The binder covers a patch made mostly of loops, with short stretches of strand, on a PEP-CTERM sorting domain-containing protein from Albitalea terrae. The surface mixes aromatic rings and prolines with charged side chains.

Target sequence: MACTGSRRVRSWVVGAAFAALGVAAAPAQASTFWLGDVSSPKTLSWSRSGLLGPFDDHLLFTVTSSQPLVFSGFVSTGISRRSFILDMEGDLLQSDGSVLEAGDAQTVFTPEGWPSRDISFASFSLASGSYVLRIHGTETSAFPDVPITGQYTGTVSFAPVPEVQTWAMLLVGLAAVGWLRAWRGKTR

The starting design is a helical minibinder of 89 residues: SNREELLELVNRLIDEFKKKLGPEYARFLELQRQLMEEAKDNPEALPAFVRPFIELAEEIAERSGKYEEFKEYIEELEKKLEEVEAELQ

Predicted structure:
Amino acid sequence: MACTGSRRVRSWVVGAAFAALGVAAAPAQASTFWLGDVSSPKTLSWSRSGLLGPFDDHLLFTVTSSQPLVFSGFVSTGISRRSFILDMEGDLLQSDGSVLEAGDAQTVFTPEGWPSRDISFASFSLASGSYVLRIHGTETSAFPDVPITGQYTGTVSFAPVPEVQTWAMLLVGLAAVGWLRAWRGKTR
Amino acid sequence: SNREELLELVNRLIDEFKKKLGPEYARFLELQRQLMEEAKDNPEALPAFVRPFIELAEEIAERSGKYEEFKEYIEELEKKLEEVEAELQ
Repeated sequence: MACTGSRRVRSWVVGAAFAALGVAAAPAQASTFWLGDVSSPKTLSWSRSGLLGPFDDHLLFTVTSSQPLVFSGFVSTGISRRSFILDMEGDLLQSDGSVLEAGDAQTVFTPEGWPSRDISFASFSLASGSYVLRIHGTETSAFPDVPITGQYTGTVSFAPVPEVQTWAMLLVGLAAVGWLRAWRGKTR
Repeated sequence: SNREELLELVNRLIDEFKKKLGPEYARFLELQRQLMEEAKDNPEALPAFVRPFIELAEEIAERSGKYEEFKEYIEELEKKLEEVEAELQ
């Protein structure tokens, strides 16, 4: 958020308490997509459109780098007005289906009350192997007679693991000083 | 209170959509109502959620060809929203 100054943005952050929104959704069939092979640091992006009702996307990728890579990611519906995916969640899985990292899903609102459903994946070190990014939810359209379809976009980044001394210096610096624990009032 | 009356009018309009058009036409509005329920104790947030609700309700009513059957309900809701917004001043 460049140039925000001391003026605050009128956005509301609502936690992932919308699980009840998809109560009557039909069962989703899994859809599988090849996201790519990651042999060196890079960024991969994808988008999904035409979503109607429940979906369960499995985005497959491999890491073939000789060194571990730091995974991070962000998935968003963007601001939506006539099609919502308010229960969208995501997980980073191993090939056996076990969860390596649950995405942090939040719904953010514009000042006019229009939502965006966003999922953040915090940095996580990945060794070589096969992985699945699972993104799922239920699209709800405002007009059942002419359904407006939902969409989301995603970006995942793979960065080198910092060298030990660099990593140690970075952690010490962040812990000691310039880290803005900013305006976030965690409970107590 | 005006905020409790606002939410009651929202619920009443949803019920009219279910009754006159069927539950599938109210489903999207019910999602928005759930957002309002979670925000009802935040005076600035509640009106902001009600405004897009009214906009979508008008669009659904117009597309259905039955806008006149919802017009009075929508107008009553807009009036109550204005009363709630005035209290926040």

Its second and third helices face the target. Every structure and binding effect described here is predicted by computation rather than measured. Each mutant is built on, and compared with, the best design so far, called the template. All substitutions are in the binder.

## Mutant 1

What does N11D do in helix 1?

Result: Predicted binding is much stronger, and this mutant becomes the template. Neither asparagine nor aspartate keeps a steady contact with the target here. The substitution adds a negative charge, but the contacts do not explain the gain.

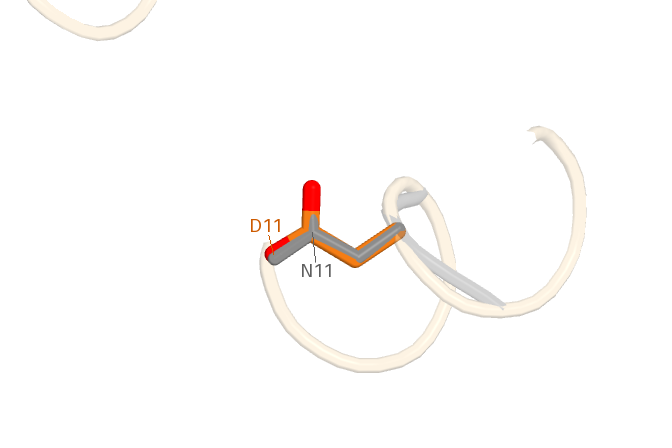
N11D, with the old side chain gray and the new one orange; target residues, blue in close-ups, are too distant to appear here. Throughout, dashed lines are the polar contacts of just the one model drawn; the text follows the consensus of the predictions, so the two can differ.

## Mutant 2

How does the design respond to R27M+E59V?

Result: The calculation strongly disfavors the pair and gives no reliable bound arrangement. In the template, R27 in helix 2 rests on target T140, while E59 in helix 3 forms a salt bridge with target R82 and touches target F143. Valine cannot pair with a charge, a plausible cost, though either substitution could be responsible.

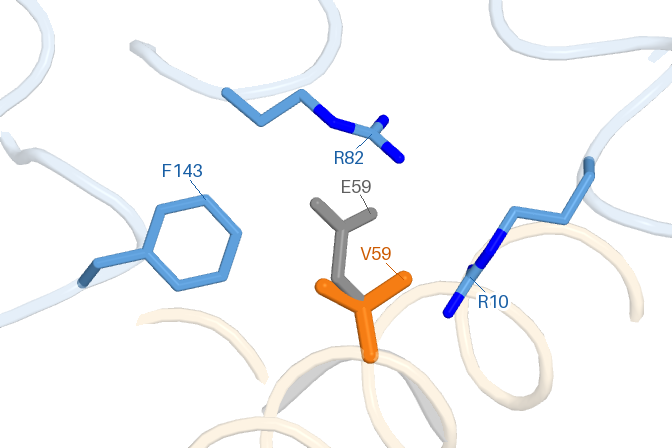
E59V beside target R10, R82 and F143.

## Mutant 3

What follows from E59T+E82D?

Result: The modelled interaction gets much weaker, and the binder's placement becomes uncertain. Binder E82, in helix 4, has no lasting target contact in the template. Suspicion therefore falls on position 59, where short, neutral threonine cannot replace the salt bridge to target R82, although that change is not tested alone.

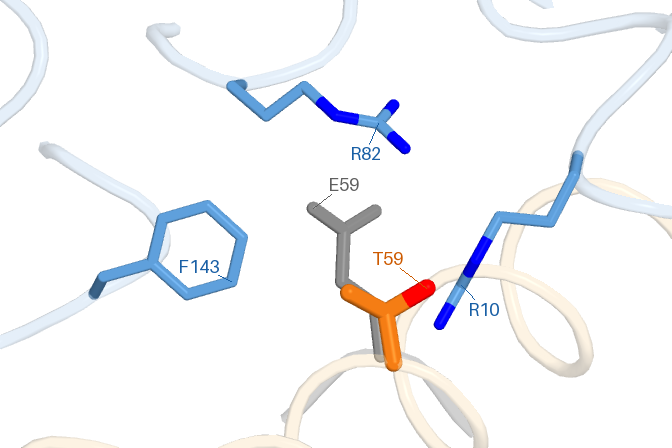
E59T with target R10, R82 and F143.

## Mutant 4

Which way does L31A+E62D move the prediction?

Result: Predicted binding is much weaker. Binder L31 in helix 2 lies against target F84 and T140, whereas alanine only grazes target F84 and L86. Binder L35 gains contact with target P115, and position 62 stays off the interface. Lost hydrophobic bulk at 31 is the likelier cause.

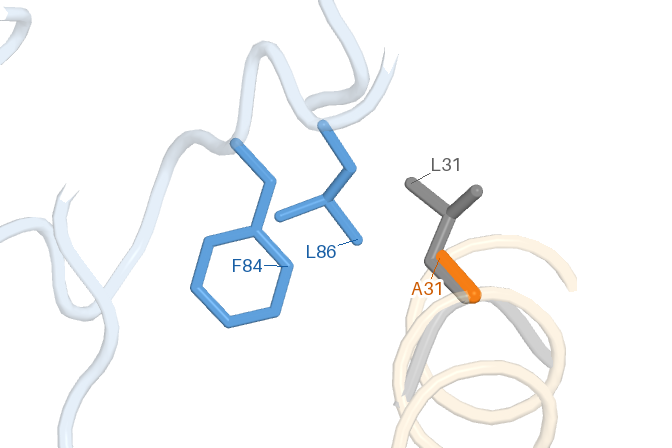
L31A near target F84 and L86.

## Mutant 5

What happens with F28K+P52R?

Result: This mutant is heavily disfavored by the calculation, with no dependable pose. In the template, F28 in helix 2 nestles between target loop segments R82 to F84 and T140 to A142, and P52 in helix 3 meets target G113 and W114. Losing the ring and adding positive charges near the target's arginines could both hurt.

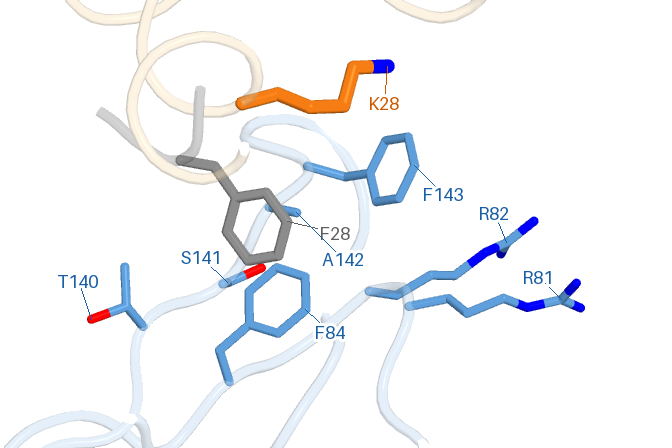
F28K among target R81, R82, F84 and T140 to F143.

## Mutant 6

How does P52N+R63Y fare in helix 3?

Result: The modelled interaction gets stronger, and both substitutions join the template. Like proline, N52 touches target W114, but it also hydrogen-bonds to that residue and to the backbone of target E112. Y63 gives up arginine's salt bridge with target D145, keeps target F143 and adds target V146, hydrophobic neighbors that suit a ring.

Elsewhere, binder F28 reaches target R81 and binder A48 reaches target E112, while binder Q32 and E55 part from target F84 and W114, respectively. The gain cannot be assigned to either substitution alone.

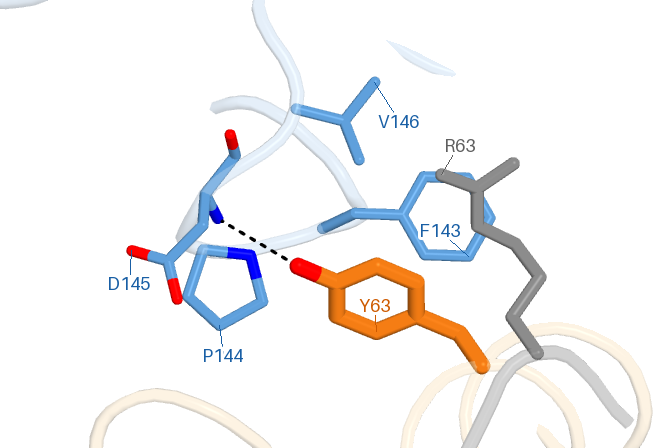
R63Y alongside target F143, P144, D145 and V146.

## Mutant 7

What is the effect of F28A+L56Q?

Result: Predicted binding is far weaker, and the binder cannot be placed with confidence. Alanine removes the ring that spans the target loops around F84 and T140. Glutamine puts a polar amide where binder L56, in helix 3, leans on target W114. Both changes plausibly erode the hydrophobic center of the interface.

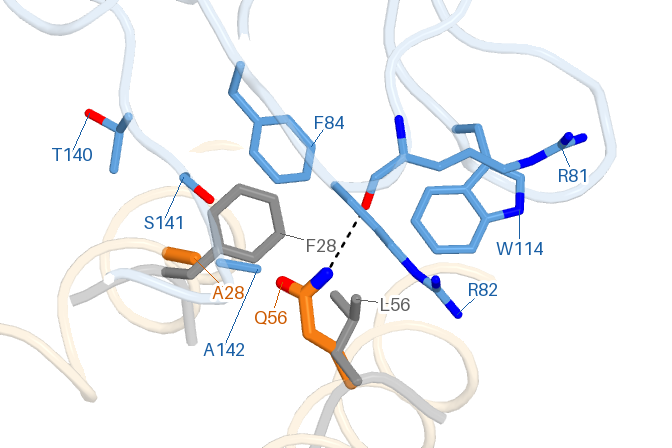
F28A+L56Q with target R82, F84, W114, T140 and neighbors.

## Mutant 8

Where does K19E+F49M lead?

Result: The pair is favored by the calculation and is carried forward. Position 19 in helix 1 has no stable target contact either way, and M49 in helix 3 covers target F109 and G113, as phenylalanine does. Binder Q32 regains target F84, while binder F28 loses target R81 and N52 loses its hydrogen bond to target W114. Flexible methionine may fit more easily, but the contacts offer no clear explanation.

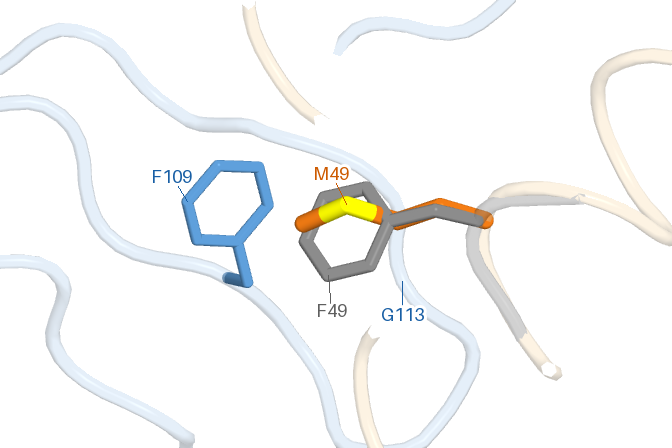
F49M next to target F109 and G113.

## Mutant 9

How does N52D+L56I compare with the template?

Result: The modelled interaction becomes much weaker. In this template, N52 hydrogen-bonds to the backbone of target E112 and G113. Aspartate trades those bonds for a salt bridge with target R81 and a hydrogen bond to target W114. Binder L56 sits against target R82 and W114, but isoleucine only skims target R81, R82 and A142. Binder Y25 gains a hydrogen bond to target D145. The new polar contacts apparently fail to repay the lost backbone bonds and packing.

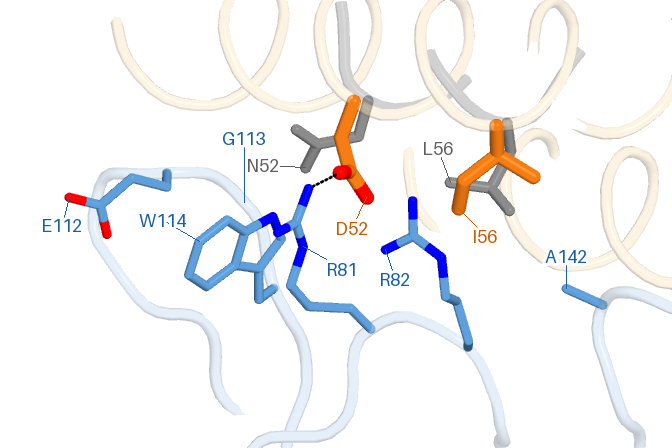
N52D+L56I amid target R81, R82, E112, G113, W114 and A142.

## Mutant 10

What does the charge reversal E44R bring?

Result: Predicted binding is weaker. Neither side chain holds a persistent contact with the target, so the contacts leave this unexplained. A longer-range electrostatic effect is possible.

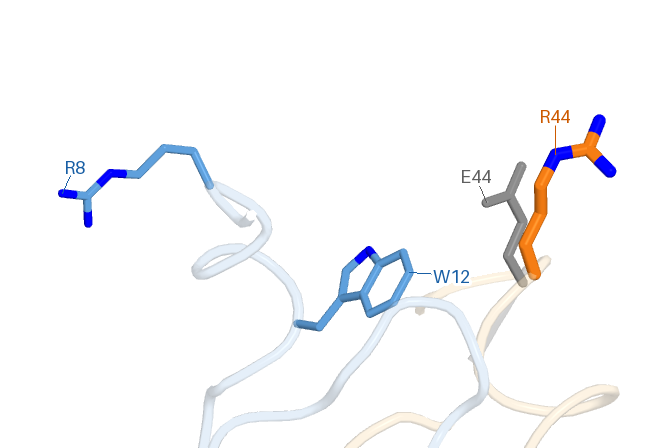
E44R with target R8 and W12.

## Mutant 11

What does N52M do on its own?

Result: It is strongly disfavored by the calculation. Methionine lies against target G113 and W114 but has no amide for bonding to the target backbone. Binder L35 also loses target F84, and binder E55 and L56 lose their salt bridge and packing, respectively, with target R82. This single substitution suggests that asparagine's hydrogen bonds help seat the surrounding interface.

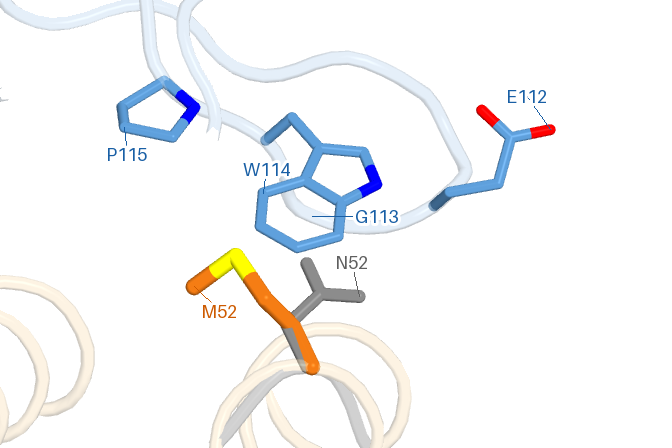
N52M beside target E112, G113, W114 and P115.

## Mutant 12

How does N52I+E55Y turn out?

Result: Predicted binding is much weaker. Isoleucine touches target G113 and W114 without the backbone bonds. Y55 replaces the salt bridge to target R82 with a hydrogen bond and leans on target W114. Binder Y63 gains target D145, but binder Q32 and L35 lose target F84, and A48 loses target E112. The pattern at 52 echoes N52M, though tyrosine's share is unknown.

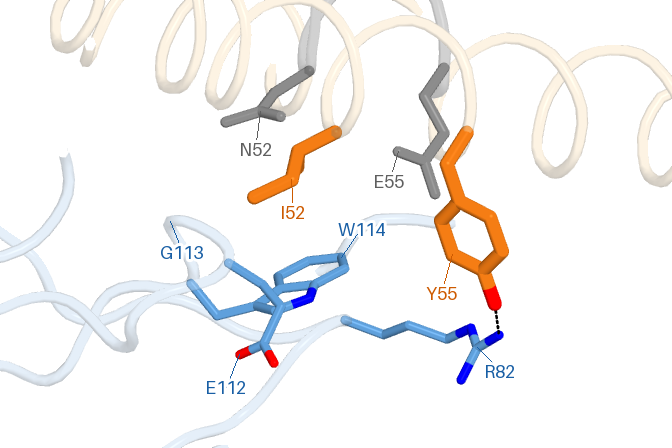
N52I+E55Y with target R82, E112, G113 and W114.

## Mutant 13

What comes of E24V in helix 2?

Result: The modelled interaction gets far weaker. Both side chains touch target P144, and binder Y25 even gains a hydrogen bond to target D145, so the contacts do not account for the drop. The lost negative charge or valine's lower preference for helices may contribute.

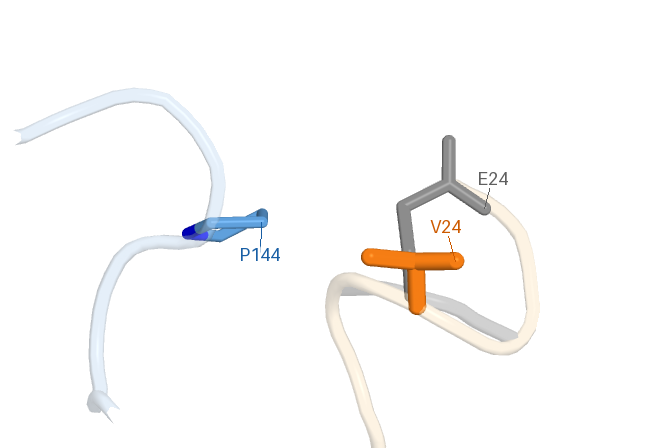
E24V near target P144.

## Mutant 14

How does the calculation treat L56N?

Result: It disfavors the substitution. Asparagine hydrogen-bonds to the backbone of target R81 but gives up leucine's packing against target R82 and W114, and binder E59 loses touch with target F143. Nonpolar bulk seems worth more here than the added bond.

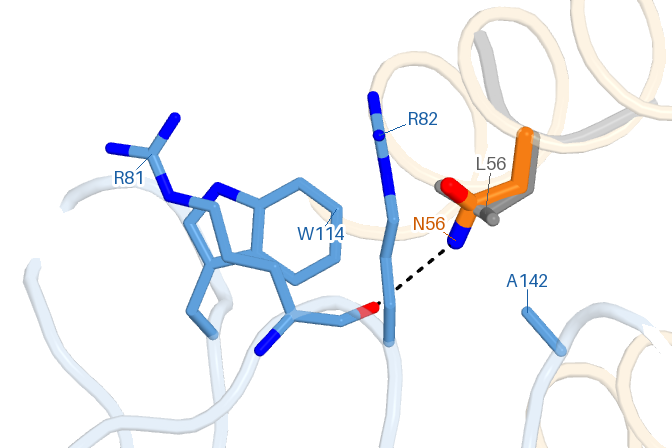
L56N among target R81, R82, W114 and A142.

## Mutant 15

What does Y25E+R27T change?

Result: Predicted binding becomes much weaker. Binder Y25 rests on target P144, which glutamate hardly reaches. Position 27 only brushes target T140 with either side chain. Aromatic rings pair well with proline, so the missing tyrosine is the more likely cause.

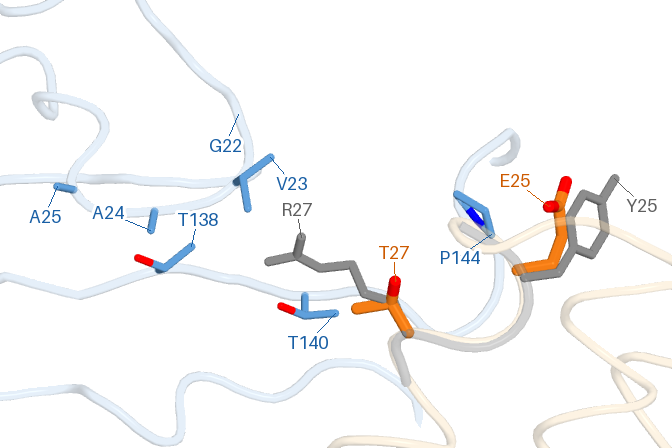
Y25E+R27T with target residues including T138, T140 and P144.

## Mutant 16

How does L35V+L56Y affect the interface?

Result: The calculation disfavors it by a wide margin. In helix 2, the shorter V35 keeps target F109 and P115 but loses target F84 and L86. Y56 retains target R82 and W114 and adds packing and a backbone hydrogen bond at target R81, while binder E55 loses its salt bridge to target R82. Binder L31, E38 and A39 gain contacts with target L86, T107 and F109, respectively. A gap at 35 or crowding at 56 may outweigh these additions.

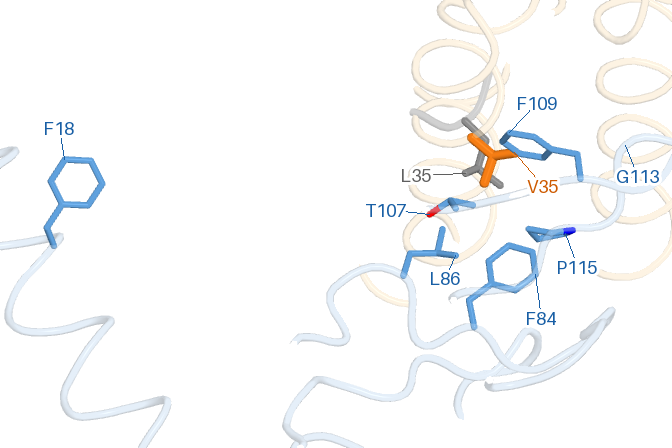
L35V with target F84, L86, F109, P115 and neighbors.

## Mutant 17

What is the outcome of N52M+Y63F?

Result: The modelled interaction is much weaker. M52 again forfeits the bonds to the backbone of target E112 and G113. F63 stays against target F143 and V146 but, lacking the hydroxyl, loses the bond to the backbone of target P144. Binder E55 and L56 release target R82 and M49 leaves target G113, although Y25 bonds to target D145. Since N52M alone is very costly, the hydroxyl's value remains open.

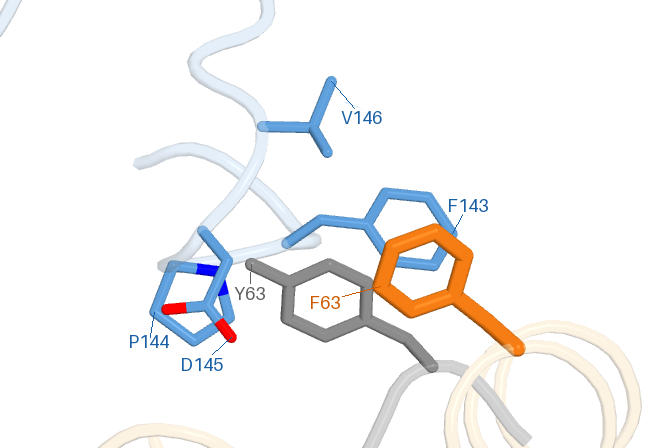
Y63F beside target F143, P144, D145 and V146.

## What the predictions favor

The best design is mutant 8, carrying N11D+K19E+F49M+P52N+R63Y. Its interface is modelled with confidence, and its predicted binding is much stronger than that of the starting design.

Final sequence: SNREELLELVDRLIDEFKEKLGPEYARFLELQRQLMEEAKDNPEALPAMVRNFIELAEEIAEYSGKYEEFKEYIEELEKKLEEVEAELQ

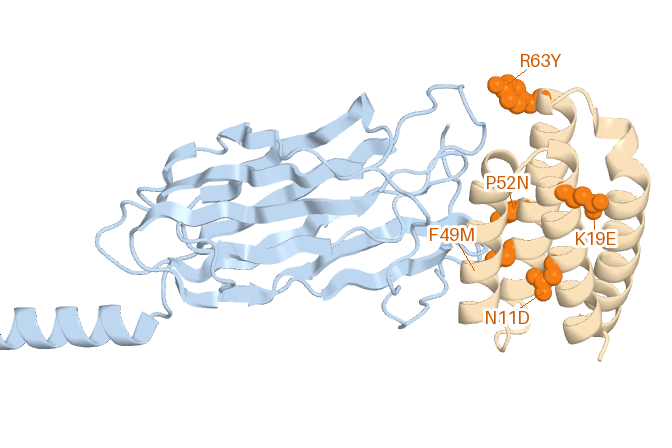
The whole final complex, with the target pale blue, the binder pale orange and side chains that differ from the start as orange spheres.

The predictions favor a hydrophobic face on helix 2: a ring at 28 between the target loops, leucines at 31 and 35 against target F84, and tyrosine at 25 on target P144. On helix 3, they favor asparagine at 52 for bonding to the target backbone, leucine at 56 against target W114, and glutamates at 55 and 59 paired with target R82. Binder M49 covers target F109, while I60 and Y63 cover target F143. Of these preferences, only those at 52 and 56 are supported by single substitutions.

Acidic residues are also preferred at binder positions 11, 24 and 44, for reasons the contacts do not reveal. The calculations argue against shrinking the central hydrophobic side chains, making 52 nonpolar or 56 polar, and removing the acidic partners of target R82, even when new contacts appear in exchange.